Nanobody substitutions against an Immunity protein 30 domain-containing protein

The target, an Immunity protein 30 domain-containing protein from Eubacteriales: MTNFKELKNKIKHGDFQFVYDELKKSDFEYTLENIEKEFSSVDNRDMFCYLLYVVSNENTPKHTILLCDYLMYSGTFFYNRETVIKYLLDNCLVKSGNDITLIEWILSMYEYNPDSPYNEKEIANFNCIYDSLK

The starting nanobody, numbered sequentially like the target: QVQLQESGGGLVQAGGSLRLSCAASRSISIFSALNWYRQPPGMQRELVATITRRDETDYADSVKGRFTISRDRARNTVYLQMNSLKPEDTGVYYCNAELKPIFAKDALNYWGQGTQVTVSS

Backbone model:
Amino acid sequence: MTNFKELKNKIKHGDFQFVYDELKKSDFEYTLENIEKEFSSVDNRDMFCYLLYVVSNENTPKHTILLCDYLMYSGTFFYNRETVIKYLLDNCLVKSGNDITLIEWILSMYEYNPDSPYNEKEIANFNCIYDSLK
Amino acid sequence: QVQLQESGGGLVQAGGSLRLSCAASRSISIFSALNWYRQPPGMQRELVATITRRDETDYADSVKGRFTISRDRARNTVYLQMNSLKPEDTGVYYCNAELKPIFAKDALNYWGQGTQVTVSS
Repeated sequence: MTNFKELKNKIKHGDFQFVYDELKKSDFEYTLENIEKEFSSVDNRDMFCYLLYVVSNENTPKHTILLCDYLMYSGTFFYNRETVIKYLLDNCLVKSGNDITLIEWILSMYEYNPDSPYNEKEIANFNCIYDSLK
Repeated sequence: QVQLQESGGGLVQAGGSLRLSCAASRSISIFSALNWYRQPPGMQRELVATITRRDETDYADSVKGRFTISRDRARNTVYLQMNSLKPEDTGVYYCNAELKPIFAKDALNYWGQGTQVTVSS
């Protein structure tokens, strides 16, 4: 049973490795389902630092999505976030060999909000790649 | 952009079966949830079945055990298998897709045009 109250307190005090190790014990999809609900009260600066720590520790498509989703949709004002998000996504696409989960998230981001860091030509290319992979 | 198109409705005798299909213009894997709603004559639209991105399903009490929601990711299609149909199942059935990023507070909802299901006694 995940103790999210304890994890939030650990984030507040910079104990990021503890939080990473505890969340790693559960299925990643369980983490995705609960993280917005449970961590909504965490200070945005602490949350950003934690998510950056996670990506730096293990740079996977799922962890990259988590940081990028937070930067884009958390309601926190991260000025110029689109540049950073595009950089993170582009690098992860190369490293992961166009991971299907990453492309799905990019396409969902484009559909959700017109403030996508990608233009229509780039999105059309992602759709083509996606169709070839599935 | 996202477009949903229902098909498979029609007239059927009580006790019969129908399979509804909903074709999406985008990958159905991008949506956080896919739903079927129905609007009985003279009534408000009600949720019938849901399937999450992780294939967890839920049903209205009135259809549990009779209806099954499923999807085919390769075909970008959502299905509603309706068995043991009753006259009270009559209505317009709508396909619905929810799009919600992990940290967003609000979901966007996309709706099909609907398909008529009529169950005669």

All structures and outcomes here come from prediction, and no affinity has been measured.

Trial 1. Problem: In the binder's CDR3, F103 nestles among target I35, E36, M47, L66, D69, Y70, Y73 and S74, while A104 lies against Y73 and Y112. How does F103Y/A104T compare with the starting design, the first parent? Solution: It is strongly disfavored by the calculation, and no reliable pose emerges. An added hydroxyl and a branched side chain may crowd a close fit, though either could be responsible. The parent stays.

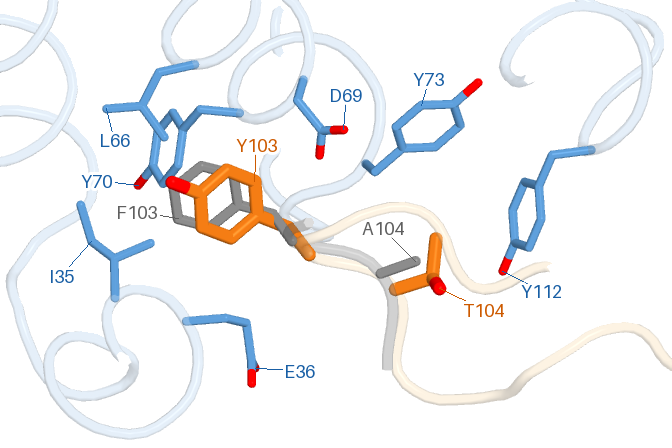
F103Y/A104T laid onto the parent's pose near target L66, D69, Y70, Y73 and Y112, with old side chains gray, new ones orange and target residues blue. Each close-up shows one of several predicted models, with close polar atoms joined by dashes; the text goes by what most predictions agree on, which may be fewer bonds.

Trial 2. Problem: Binder E56, in CDR2, sits near the like charge of target E33. What does shortening it with E56D do? Solution: Predicted binding is about the same, so the parent is kept. D56 makes no consistent contact with the target, which suggests that the nearby charge costs little.

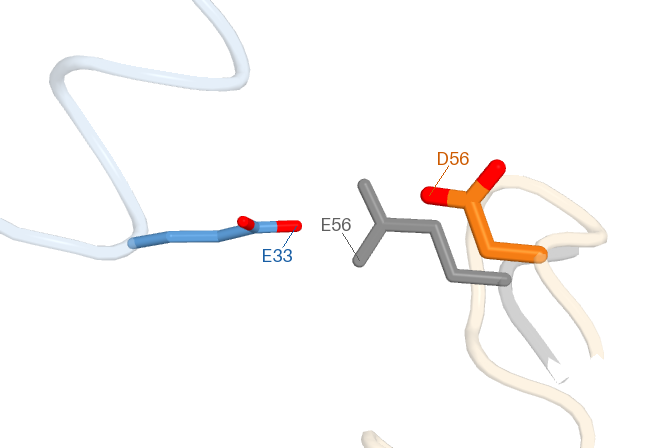
E56D beside target E33.

Trial 3. Problem: Binder R26 in CDR1 forms a salt bridge with target E111, and L99 in CDR3 rests on S108, E111 and Y112. What follows from R26Q/L99F? Solution: The modelled interaction gets much weaker, and the parent stands. The pose is too uncertain to assign contacts. Glutamine gives up the positive charge and phenylalanine needs more room, so both are plausible causes.

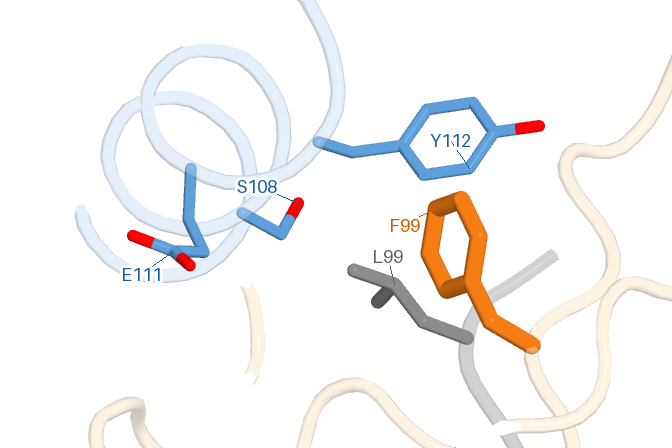
L99F with target S108, E111 and Y112.

Trial 4. Problem: Binder R26 pairs with target E111, and D106 in CDR3 has a backbone hydrogen bond to target Y112. How does R26H/D106W fare? Solution: This is a poorer predicted binder, with no dependable pose, and it is dropped. Short, mostly neutral histidine probably cannot replace the salt bridge, but the bulky tryptophan may also contribute.

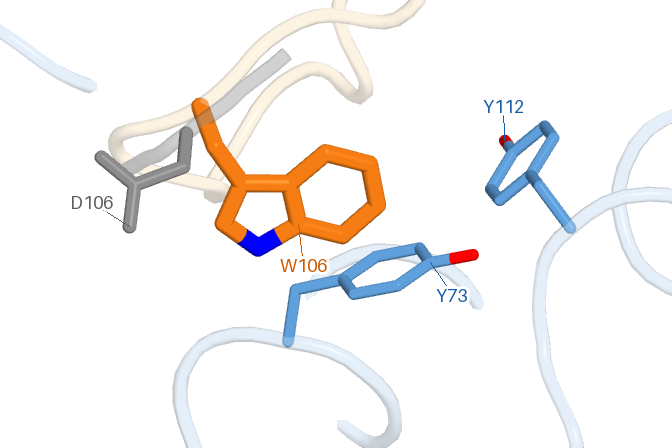
D106W near target Y73 and Y112.

Trial 5. Problem: Binder I30 in CDR1 covers target E104, S108 and E111, and A104 touches Y73 and Y112. What happens when I30G/A104G removes both side chains? Solution: The variant is predicted to bind more weakly, and the parent remains. Its placement is uncertain. Glycines offer less packing surface and loosen loops, which could matter at either site.

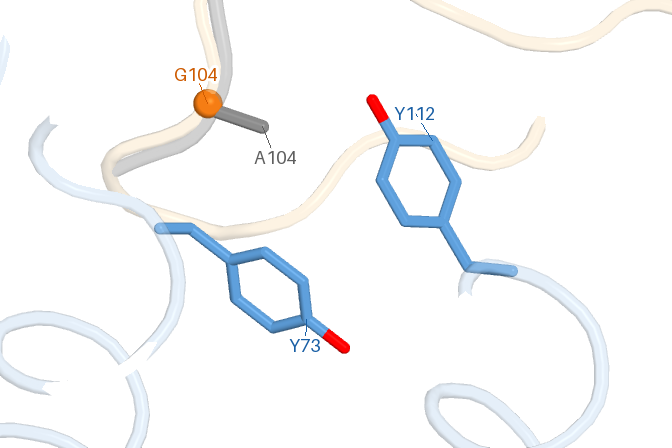
A104G next to target Y73 and Y112.

Trial 6. Problem: Binder P101 in CDR3 lies against target Y73 and Y112, and F103 fills the pocket around L66 and Y70. What is the effect of P101Y/F103R? Solution: The calculation disfavors it heavily and settles on no trustworthy pose. Losing proline may alter the loop's shape, while arginine would bring charge into a partly hydrophobic pocket, despite the acids nearby. Neither substitution is kept.

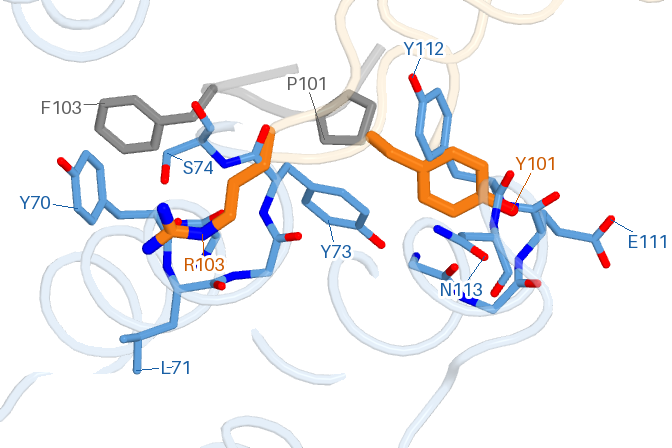
P101Y/F103R laid onto the parent's pose, with target D69, Y70, Y73 and Y112 among the residues drawn.

Trial 7. Problem: Binder S29 in CDR1 only grazes target E104 and Y130, and D106 bonds through its backbone to Y112. What does S29Y/D106E change? Solution: The pair is favored by the calculation and becomes the parent. Y29 packs against target E104, E106 keeps the backbone bond, and binder framework residue R73 gains a salt bridge to E104. The ring plausibly adds useful surface, although this trial cannot divide the credit.

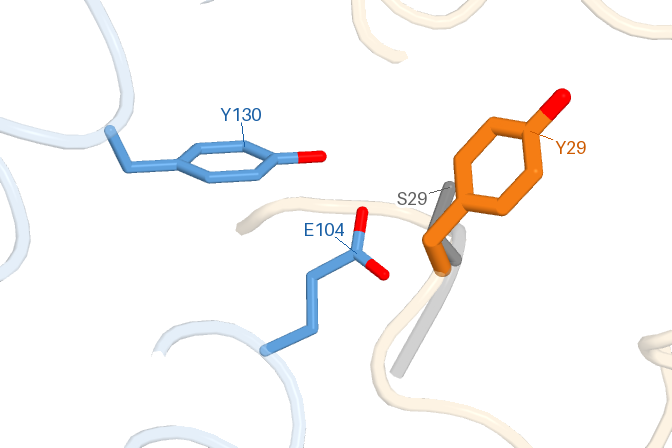
S29Y beside target E104 and Y130.

Trial 8. Problem: Binder P101 contacts target Y73 and Y112, whereas binder Y110, at the end of CDR3, now just brushes E111. How does P101E/Y110S compare? Solution: It is a far poorer predicted binder and is set aside. No convincing pose is found. Glutamate may be unwelcome between two tyrosines on an acidic surface, and the binder's tyrosine might also have supported its loop.

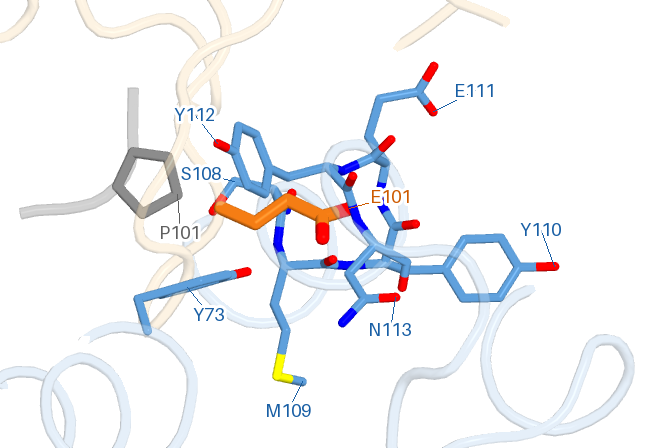
P101E laid onto the parent's pose near target Y73, S108, E111 and Y112.

Trial 9. Problem: Binder S27 in CDR1 touches and hydrogen-bonds to target Y130, and F103 reaches M47 and L66 within its pocket. What comes of S27T/F103Y? Solution: The modelled interaction gets weaker, so the parent holds. T27 preserves serine's contacts. Y103 keeps the backbone bond to target D69 but loses M47 and L66, and binder I30 leaves target E104. The hydroxyl may keep the ring from the hydrophobic residues, consistent with trial 1, though neither trial tests it alone.

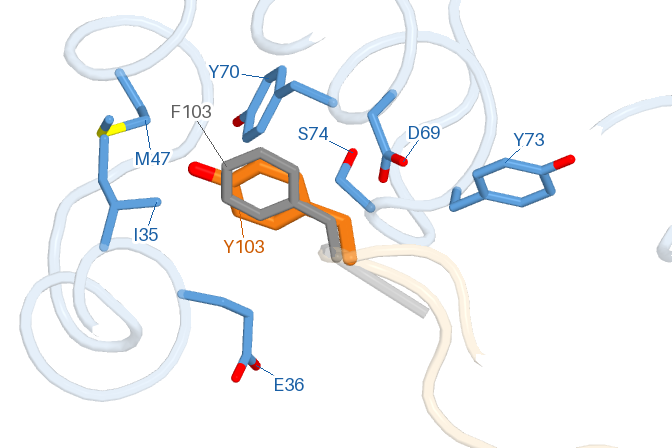
F103Y among target I35, E36, M47, D69, Y70, Y73 and S74.

Trial 10. Problem: Binder E106 meets target Y112 through a backbone hydrogen bond. Does E106G make a difference? Solution: Binding is predicted to be weaker, and E106 is retained. The backbone bond survives and binder K105 gains a salt bridge to target E36, but binder I30 loses target E111 and binder R73 loses its bridge to E104. A more flexible CDR3 may let the whole nanobody shift.

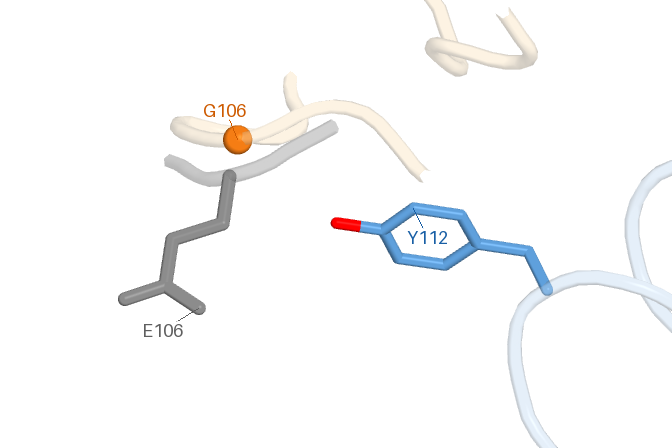
E106G beside target Y112.

Trial 11. Problem: In CDR2, binder R54 forms salt bridges with target D27 and E33 and leans on E29, while D55 has no regular partner. What does R54W/D55G do? Solution: The variant is predicted to bind much more tightly and takes over as parent. W54 packs against target K62 and T101, and G55 stays out of contact. Binder V2 loses a backbone bond to target E111, and I30 loses touch with E104. Burying a broad ring may be worth more than exposed salt bridges, though glycine could also help by easing the turn or removing a negative charge.

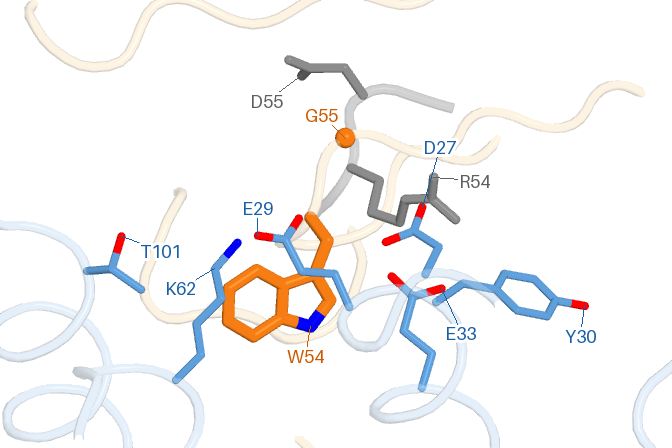
R54W/D55G with target D27, E29, E33, K62 and T101.

Trial 12. Problem: Binder E106 still bonds through its backbone to target Y112. What if E106Q removes its charge? Solution: The calculation finds little difference, and the parent continues. Q106 makes the same bond. Together with trial 10, this suggests that having a side chain here matters more than its charge.

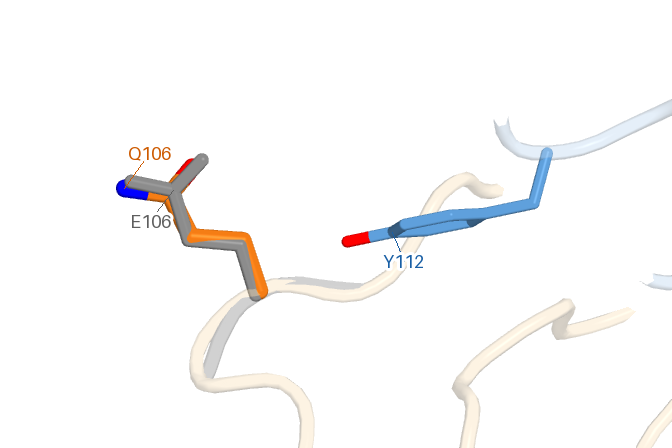
E106Q beside target Y112.

Trial 13. Problem: Binder Y29 rests on target E104, and W54 on K62 and T101. How does Y29D/W54R fare? Solution: The modelled interaction weakens sharply, and both aromatics stay. D29 hydrogen-bonds to target Y130 but sits near the like charge of E104, while R54 touches only E29. Binder I30 trades target L107 and E111 for E104, and binder R73 loses I100. Repulsion and lost packing probably both contribute.

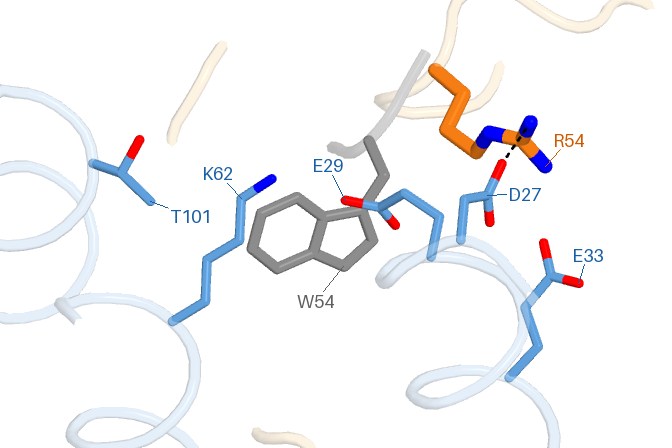
W54R near target D27, E29, E33, K62 and T101.

Trial 14. Problem: Binder F103 occupies the pocket lined by target I35, L66, Y70 and Y73, and L108 in CDR3 contacts Y112. What results from F103A/L108S? Solution: It is disfavored by a wide margin in the calculation, with no reliable pose, and goes no further. Alanine would leave the pocket largely empty, and serine would remove hydrophobic cover from Y112. Their separate costs are unknown.

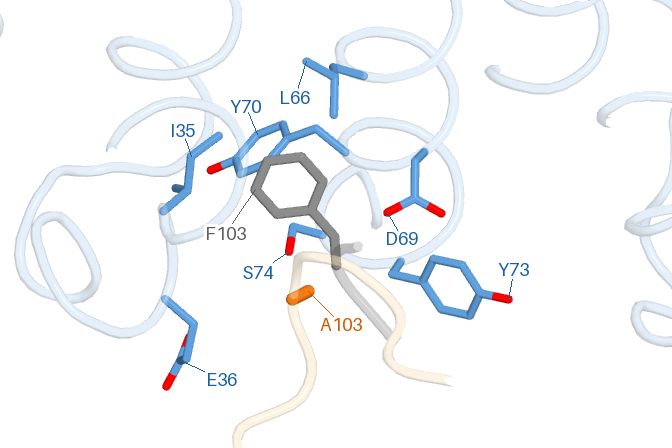
F103A among target I35, E36, L66, D69, Y70, Y73 and S74.

Trial 15. Problem: Binder W54 lies on target K62 and T101, and P101 on Y73 and Y112. What does W54R/P101F bring? Solution: Predicted binding is much weaker, leaving the parent in place. F101 spreads across target D69, Y73, W105, S108, M109 and Y112, but R54 finds no stable partner. Among other shifts, binder A104 loses target Y73, and binder R73 loses I100 and Y130. The phenylalanine's wider reach apparently cannot offset the loss of tryptophan, or may itself displace the loop.

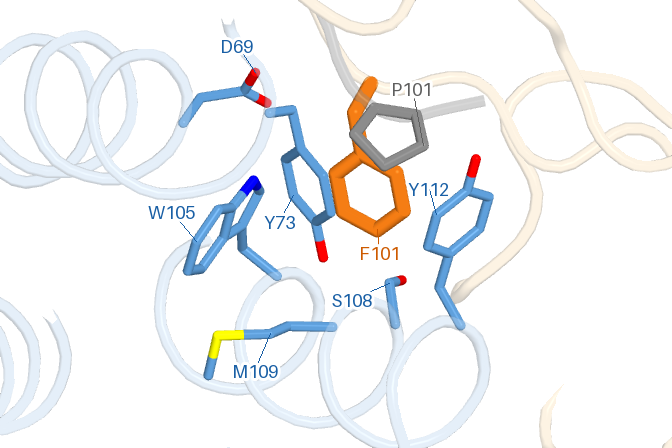
P101F with target D69, Y73, W105, S108, M109 and Y112.

Trial 16. Problem: Binder Y29 packs against target E104. How does the smaller, polar side chain of Y29N compare? Solution: It gives a much poorer predicted binder, so tyrosine is kept. N29 touches and even hydrogen-bonds to E104, yet binder I30 loses target L107 and binder R73 loses Y130. This single substitution isolates the value of Y29, whose ring probably helps seat its neighbors as well.

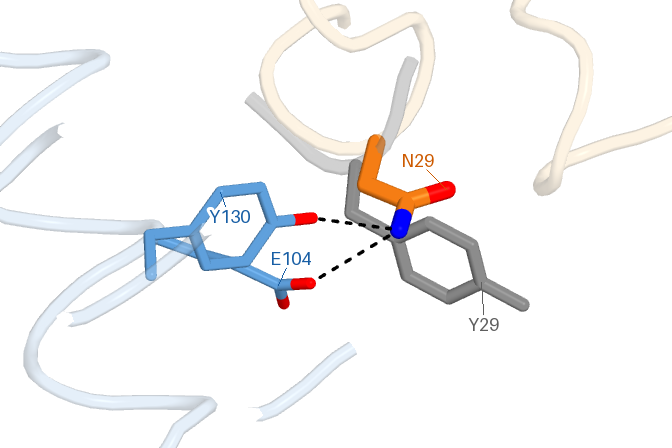
Y29N beside target E104 and Y130.

Trial 17. Problem: Binder E56 has no lasting target contact in this parent. What is the effect of E56S? Solution: The modelled interaction gets stronger, and the substitution is carried forward. S56 makes only a glancing contact with target E29, so contacts do not explain the gain. Removing a negative charge near an acidic helix may help, which would fit the lack of change with E56D.

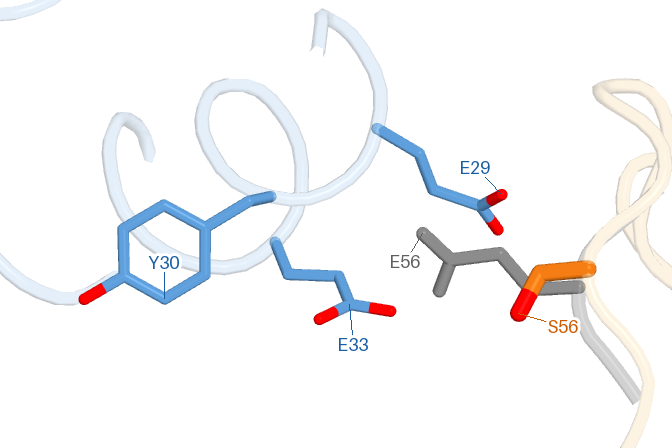
E56S near target E29, Y30 and E33.

The best design overall comes from trial 17 and carries S29Y/R54W/D55G/E56S/D106E. It is predicted to bind far more tightly than the starting nanobody, and its interface is modelled with confidence.

Its sequence is: QVQLQESGGGLVQAGGSLRLSCAASRSIYIFSALNWYRQPPGMQRELVATITRWGSTDYADSVKGRFTISRDRARNTVYLQMNSLKPEDTGVYYCNAELKPIFAKEALNYWGQGTQVTVSS

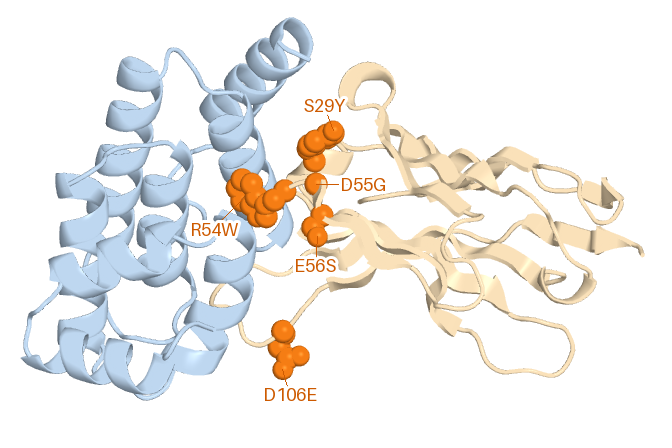
The final complex, with the target pale blue, the binder pale orange and the side chains that differ from the start as orange spheres.

The predictions favor a binder that lays hydrophobic and aromatic side chains across this target's acidic helices. In CDR3, binder F103 fills the pocket around target I35, L66, Y70 and Y73, and the backbones of I102 and F103 bond to target D69. Binder P101, A104, L99 and L108 cover target Y112, with the first two also touching Y73. Every variant altering these positions fares worse where tried, though always with paired substitutions. Binder position 106 accepts glutamate or glutamine, but glycine is disfavored.

In CDR1, the clearest predicted preference is for tyrosine at binder position 29, against target E104, with I30 packing alongside. Binder R26 and R73 supply salt bridges to target E111 and E104. In CDR2, the calculation favors W54 together with G55, the ring finally contacting target F28, E29, L32, K62 and T101, and it prefers a small neutral serine at binder position 56.

The predictions argue against exchanging these aromatics for small or charged residues, adding acids beside the target's own, or remodelling the closely fitted CDR3 tip. An extra hydrogen bond or salt bridge does not make up for lost packing in these models.